Designing a nanobody against a halobacterial output domain

The target is the halobacterial output domain-containing protein from Halobacteriales: MRRRVTDGGNSVDPTDRTAVRDHLERFSGSGTVTETDDGTLRADFSGRTHVAVAPDGTLDTGMPLHSFAGTPERLVFDHDSGELRAELDGESVYVFRRP

The starting nanobody, numbered sequentially along its chain like the target, is: QVQLVESGGGLVQAGGSLKVSCAASGRTLDDLQTAWFRQAPGKEREFVSGIIRYNIVMYADSVKGRFTISRDNTKNTVSLQMDSLKPEDTAVYYCAAREKLSPHWERAEIYDYWGQGTQVTVSS

Computed backbone of the complex, before any changes:
Amino acid sequence: MRRRVTDGGNSVDPTDRTAVRDHLERFSGSGTVTETDDGTLRADFSGRTHVAVAPDGTLDTGMPLHSFAGTPERLVFDHDSGELRAELDGESVYVFRRP
Amino acid sequence: QVQLVESGGGLVQAGGSLKVSCAASGRTLDDLQTAWFRQAPGKEREFVSGIIRYNIVMYADSVKGRFTISRDNTKNTVSLQMDSLKPEDTAVYYCAAREKLSPHWERAEIYDYWGQGTQVTVSS
Repeated sequence: MRRRVTDGGNSVDPTDRTAVRDHLERFSGSGTVTETDDGTLRADFSGRTHVAVAPDGTLDTGMPLHSFAGTPERLVFDHDSGELRAELDGESVYVFRRP
Repeated sequence: QVQLVESGGGLVQAGGSLKVSCAASGRTLDDLQTAWFRQAPGKEREFVSGIIRYNIVMYADSVKGRFTISRDNTKNTVSLQMDSLKPEDTAVYYCAAREKLSPHWERAEIYDYWGQGTQVTVSS
């Protein structure tokens, strides 16, 4: 099946636990995704970078120079480019780039 | 079309706290991407923190955990609570805003409206 859903990525409802886990594991690699007691899914990358998604869909992410927090409408995983985008009202409001 | 006025700057000792505020007219801040920038003498203007609707926020790493950005839609103000202040936080703090959302929060050139700035001085 050939389909263009978004430009090079998979669009995920951040409250969809299965989809978030599947995409985070594909994005970060095996063995880097953990789950906290409250159900937050977390992937840690080299340095001090991370992506965390709470059960209510709150995205918390940090890169060496900044951190982003809040509840976007969509998470878009571009696995080929190594980008995770947070979207609000169809616009990108944050881009996490896999180190 | 949008006017921004900062207030609340002053002199504070290291380890102290200060709150700066940005009042807007012409547009509701809930509809804007709003950010605080700061500029110390001899340095480039740098991003501090930003906020858009639904309280989605961004912080520069250097202020994370010490500064808290918030918006009061009733007063149409955005505020920056600055705790655990250091001499390195000494700067003129500027409120900036743009109408369309952008992932490039830290780039001063994307912001269309700027306030006059308020001086924050942290003594050691």

None of these binders has been made or tested, and all structures and binding effects are predictions.

1. What does I56E+Y59F do to the starting nanobody? In CDR2, I56 rests against target F68, G70 and L88, while Y59 forms a backbone hydrogen bond with target S67. Prediction: Affinity is about the same, so the starting design remains the parent sequence, the one each mutant is built on and compared with. E56 loses target L88, F59 keeps the backbone bond, and binder W105 and E106 reach target F68 and H66, respectively. Losses and gains may cancel.

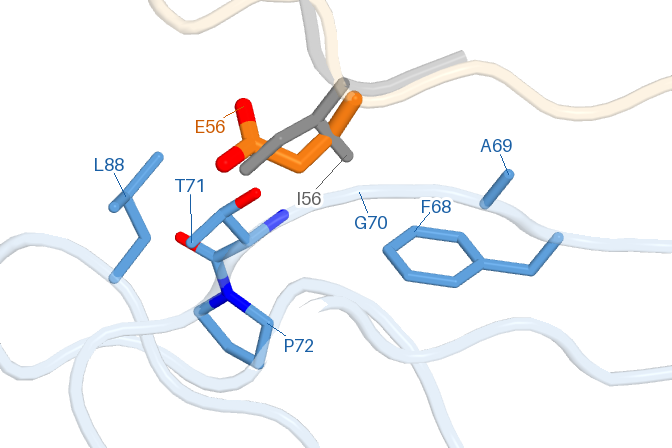
I56E beside target F68, G70 and L88, with the old side chain gray, the new one orange and target residues blue. Throughout, dashed lines are the polar contacts of just the one model drawn; the text follows the consensus of the predictions, so the two can differ.

2. How does L29F fare, at a CDR1 position with no steady target contact? Prediction: Affinity is higher, and this mutant becomes the parent sequence. F29 makes no lasting contact either, and binder I56 loses target L88, so the contacts do not explain the gain.

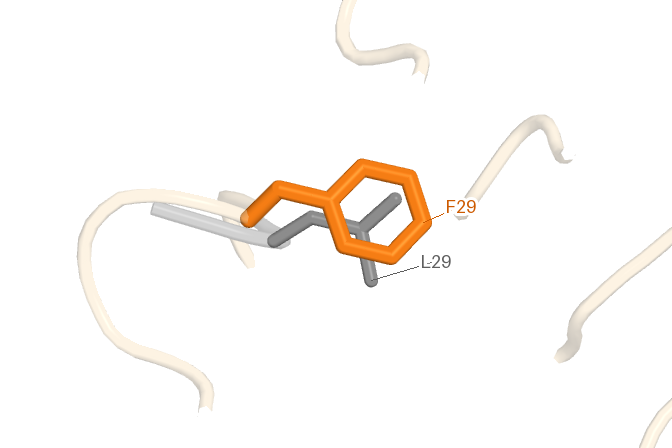
L29F, with no target residue close enough to be shown.

3. What follows from Y59Q+K100Y? Y59 bonds to target S67 through its backbone, and K100 in CDR3 only grazes target E91. Prediction: Affinity hardly moves, and the parent sequence stays. Q59 keeps the bond, which needs no particular side chain, while Y100 has no steady partner. Binder F47 and E106 meet target H66, and I56 regains target L88, without net benefit.

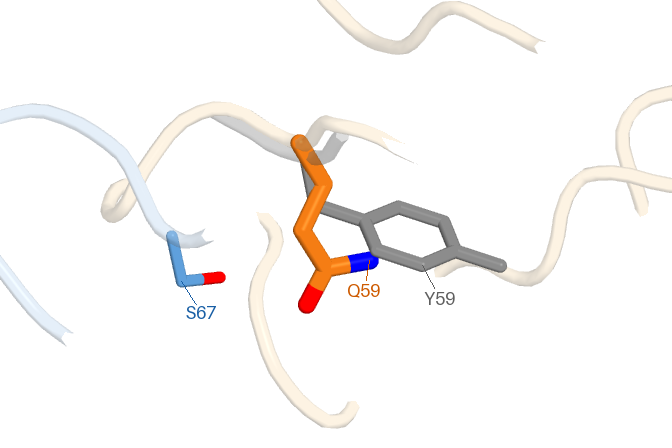
Y59Q next to target S67.

4. R53 in CDR2 lies against target L88 and forms a salt bridge with target D89. What happens with R53S? Prediction: The mutant has higher affinity and is carried forward. The small serine makes no steady contact, so the contacts offer no explanation. A salt bridge in a model evidently need not mean a net advantage.

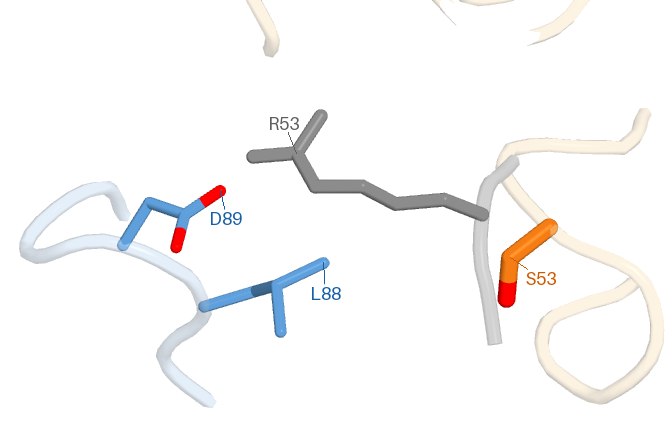
R53S near target L88 and D89.

5. What is the effect of S53R+Y54R+N55G in CDR2? S53 and Y54 have no stable partners, and N55 brushes target A69, G70 and T71. Prediction: Affinity is higher, making this the new parent sequence. R53 returns to target L88 and forms salt bridges with target E73 and D89. R54 hydrogen-bonds to the backbone of target T71 and lies along T71, E73 and L88, while G55 stays peripheral. Binder I52 and I56 gain target L88 and T71, respectively. Arginines plausibly suit this acidic edge, but no single change can take the credit.

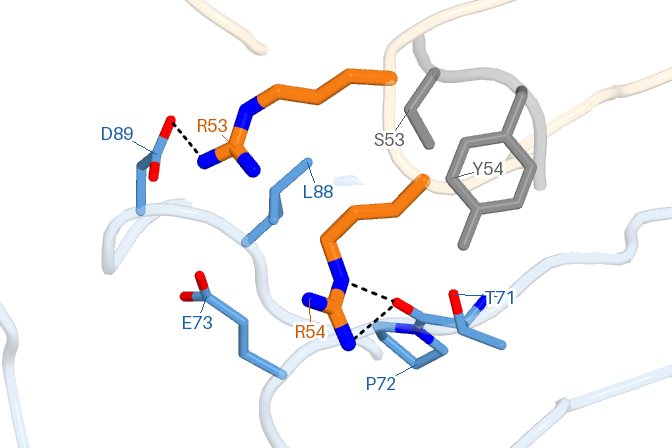
Y54R and S53R near target T71, E73, L88 and D89, with the old binder laid onto the new pose.

6. How does Y59F+P103Q compare? Y59 holds the backbone bond to target S67, and P103 in CDR3 sits on the target strand from S92 to V95. Prediction: Affinity is essentially unchanged, and neither change is kept. F59 preserves its bond. Q103 hydrogen-bonds to target S92 but leaves Y94 and V95. Binder K100 gains a salt bridge with target E91, while M58 loses target F68. New polar contacts seem to offset lost packing.

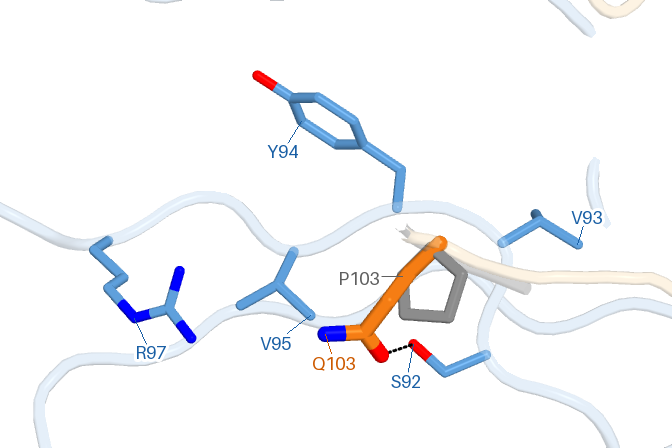
P103Q along target S92, V93, Y94 and V95.

7. What comes of I56S+V57L+K100Y? I56 covers target F68, G70 and T71, V57 pairs its backbone with target A69, and K100 skims target E91. Prediction: Affinity is similar, so the parent sequence stands. S56 retains only target F68, L57 keeps the backbone pairing, and Y100 has no steady contact. Binder R53 loses its bridge to target E73 and R54 its backbone pairing with target T71. New contacts from binder K64, W105 and E106 to target S67, F68 and H66, respectively, may compensate.

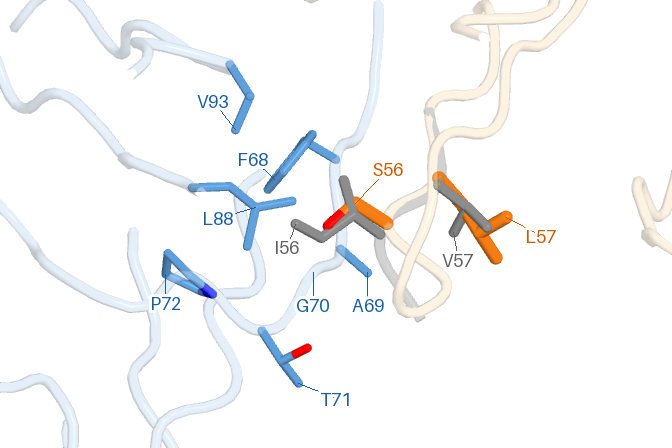
I56S and V57L beside target F68, A69, G70 and T71.

8. G55 lightly touches target A69 and G70, and I56 lies on target F68, G70 and T71. What does G55Q+I56L do? Prediction: Affinity comes out higher, and both changes enter the parent sequence. Q55 remains marginal, while L56 rests on target F68, now joined by binder W105. Binder I52, R53 and R54 give up some contact with target L88, E73 and T71, respectively. Better packing around the target's aromatic ring may help, though the contacts do not clearly account for the gain.

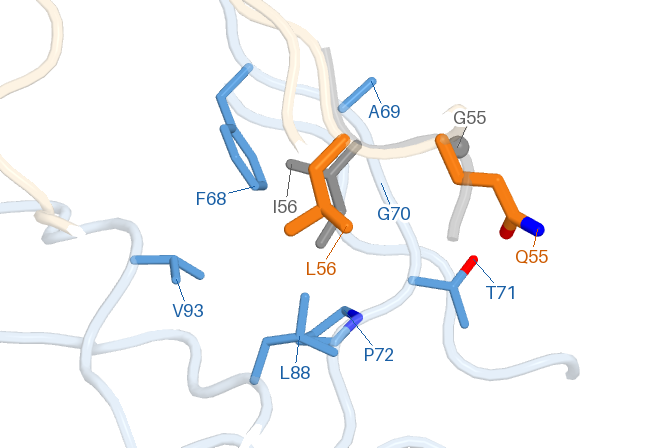
I56L and G55Q near target F68, A69, G70 and T71.

9. What about M58V, where the CDR2 methionine lies across target H66, F68 and Y94? Prediction: This mutant has lower affinity and is set aside. V58 keeps target F68 and Y94 but misses H66, and binder W105 comes off target F68. Valine is probably too short to span this aromatic patch as the flexible methionine does.

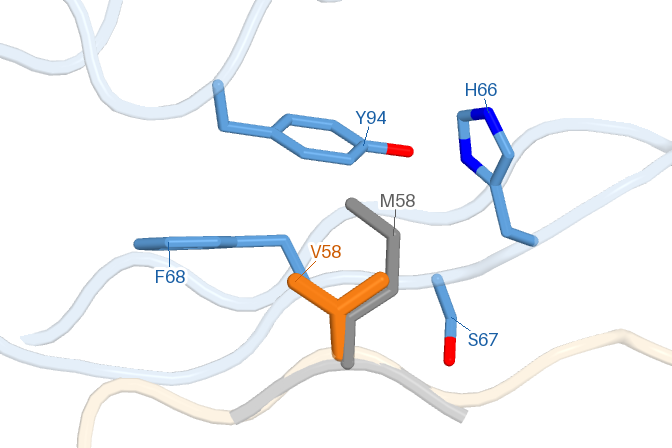
M58V facing target H66, F68 and Y94.

10. How does I52M+S102Q fare? I52 in CDR2 contacts target V93, and S102 in CDR3 just brushes target S92 and V93. Prediction: Affinity is higher, and the pair is carried forward. Both new residues keep the same partners, but binder R54 regains its backbone pairing with target T71 and adds further hydrogen bonds there. CDR2 may be seated better, although the two changes are not tested separately.

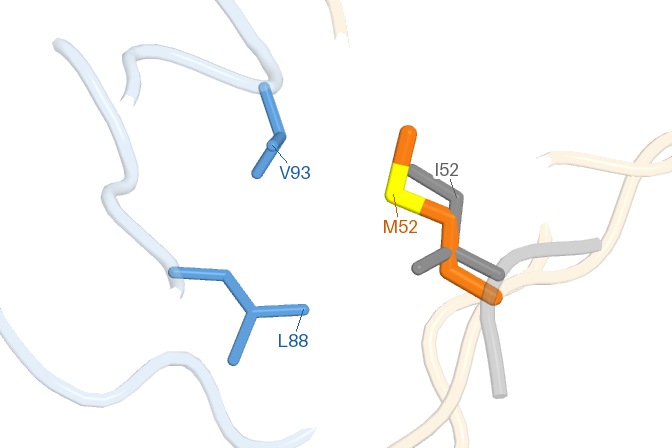
I52M beside target L88 and V93.

11. In the current parent sequence, L56 reaches target F68, G70, T71, P72 and L88. What does L56V do? Prediction: Affinity is lower, so leucine stays. V56 touches only target F68, and binder R53, V57 and W105 lose their packing on target L88, A69 and F68, respectively. The shorter side chain appears to underfill the site and loosen its neighbors.

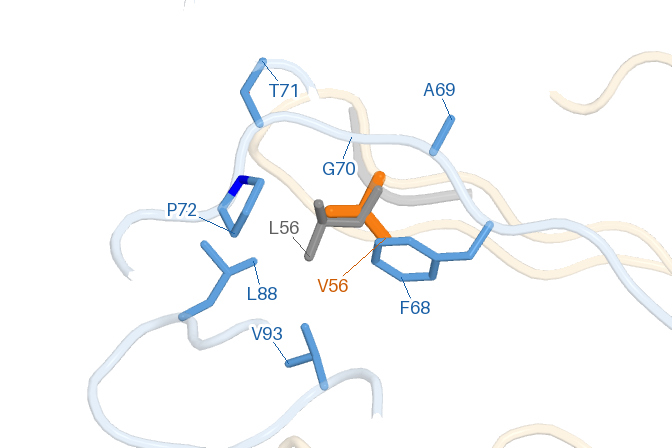
L56V among target F68, G70, T71, P72 and L88.

12. And L56I, at the same site between target F68, P72 and L88? Prediction: Lower affinity results, and the change is dropped. I56 reaches only target F68 and G70, while binder V57 and W105 again lose packing. Isoleucine matches leucine in size but, like valine, branches next to the backbone, which suggests that shape matters here.

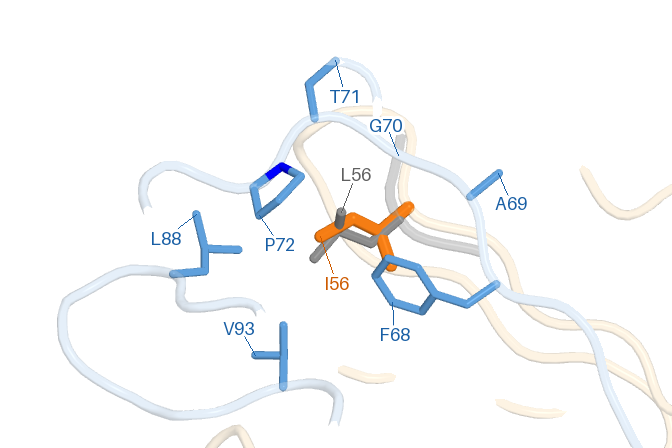
L56I among target F68, G70, T71, P72 and L88.

13. What happens with R53H+M58N+Y59R? R53 contacts target L88 and D89, M58 spans target H66, F68 and Y94, and Y59 bonds to the backbone of target S67. Prediction: Affinity is far lower, and the parent sequence is retained. H53 keeps target L88 but loses the salt bridge. N58 and R59 barely meet the target, the S67 bond disappears, and binder R54 loses much of its hold on target T71. Putting a small polar residue on the aromatic patch is a plausible cause, but the three changes share the blame.

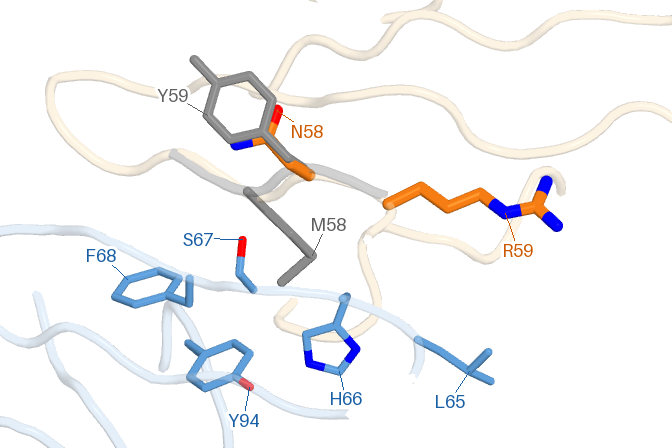
M58N and Y59R near target L65, H66, S67, F68 and Y94.

14. R54 hydrogen-bonds with target T71 and lies along T71, E73 and L88, whereas Q55 only grazes target A69 and G70. What is the effect of R54F+Q55I? Prediction: The mutant's affinity is much lower, and it is discarded. F54 has no steady contact, I55 stays marginal, and binder L56 loses target P72. A phenyl ring offers neither charge nor hydrogen bonds, so position 54 is the likelier cause, though it is not isolated.

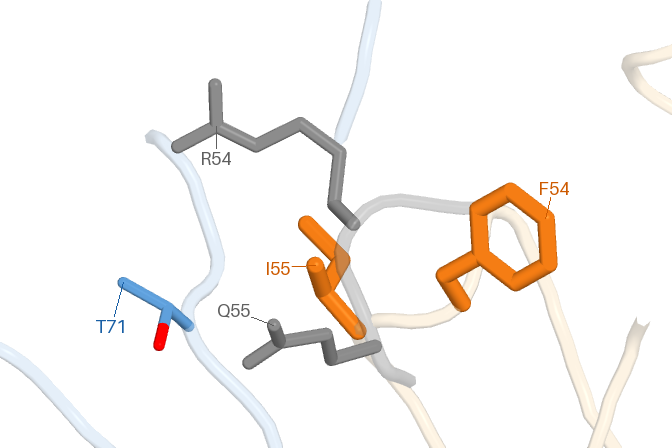
R54F and Q55I near target T71, with the old binder laid onto the new pose.

15. How does M52K affect the position that rests on target V93? Prediction: Affinity is far lower, so methionine remains. K52 hydrogen-bonds to the backbone of target V93 in place of packing against it. Binder L56 picks up target V93, but P103 loses it, and R54 no longer packs on target T71. The new bond probably cannot repay the cost of placing a charge on a nonpolar surface.

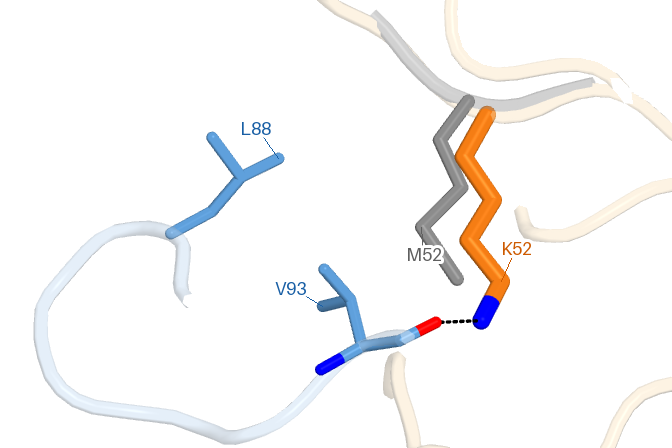
M52K beside target L88 and V93.

16. V57 both touches target A69 and pairs with its backbone. What does V57F bring? Prediction: Affinity is lower, and valine is kept. F57 makes the same contacts, so they do not explain the drop. The bulky ring may simply fit this position less comfortably.

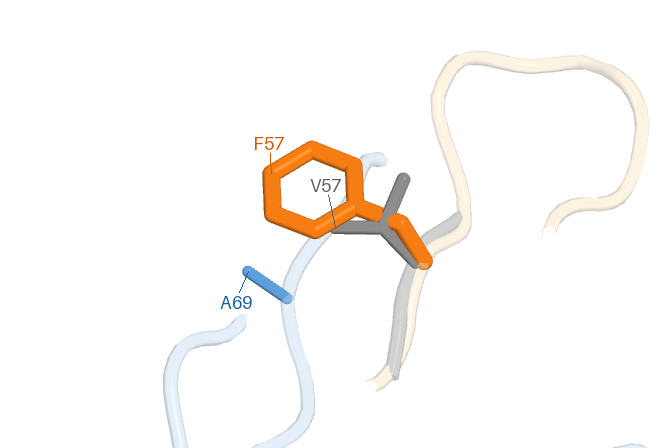
V57F next to target A69.

17. What follows from Y59M, at the backbone bond to target S67? Prediction: There is little difference in affinity, and the parent sequence stays. M59 keeps the bond, although binder V57 loses its packing on target A69. As with phenylalanine and glutamine, the backbone seems to do the work.

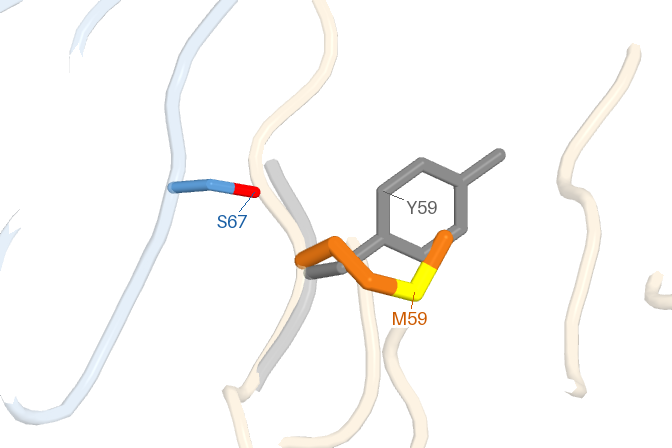
Y59M next to target S67.

18. How does Q102T compare, where the glutamine only skims target S92 and V93? Prediction: Affinity is about level, and the change is not adopted. T102 touches the same residues just as lightly, suggesting that this side chain contributes little directly.

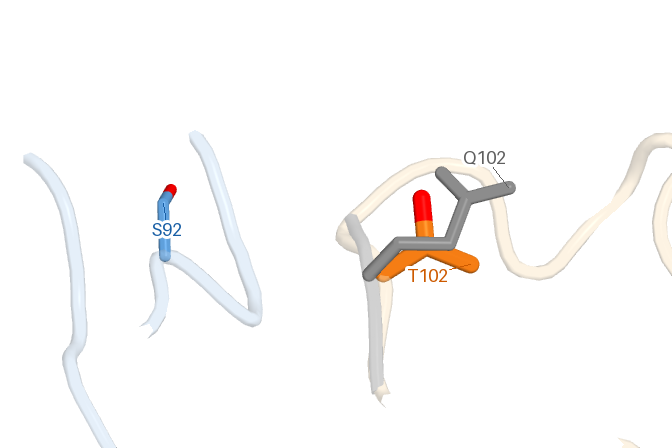
Q102T near target S92.

The best design is mutant 10, whose predicted affinity is far higher than that of the start and whose interface is modelled with confidence. Its net changes are L29F+I52M+Y54R+N55Q+I56L+S102Q, and its sequence is: QVQLVESGGGLVQAGGSLKVSCAASGRTFDDLQTAWFRQAPGKEREFVSGIMRRQLVMYADSVKGRFTISRDNTKNTVSLQMDSLKPEDTAVYYCAAREKLQPHWERAEIYDYWGQGTQVTVSS

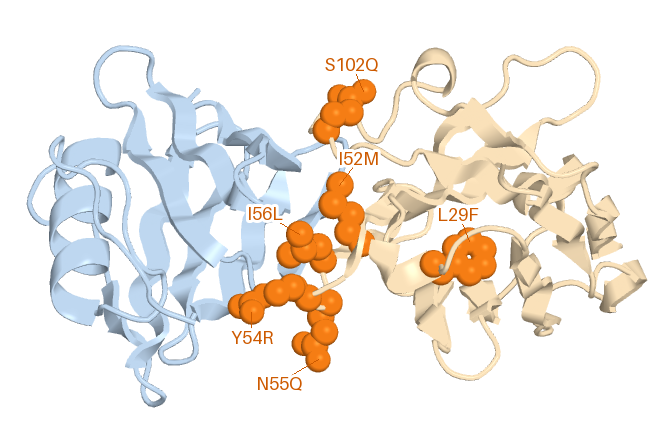
The final complex, with the target pale blue, the binder pale orange and side chains that differ from the start as orange spheres.

What does this target want from a binder? The predictions favor backbone pairing of binder positions 61, 59, 57 and 54 with target L65, S67, A69 and T71, respectively, with nonpolar side chains packed alongside. Leucine suits position 56, between target F68, P72 and L88. Methionine suits position 58, across target H66, F68 and Y94, and a nonpolar residue such as methionine suits position 52, on target V93. In CDR3, L101, P103 and W105 cover the target strand around V93 and reach target L88 and F68.

At the acidic edge, the predictions favor R54 beside target T71 and E73. Binder R53 bridges to target D89, though its own value is uncertain. They also favor F29, for reasons the contacts do not reveal. Position 59 accepts several side chains as long as its backbone bond survives, and position 102 accepts glutamine or threonine. The changes to avoid, as predicted, are lysine at 52, valine or isoleucine at 56 in the final setting, phenylalanine at 57, valine at 58, and combinations that strip away R54 or M58.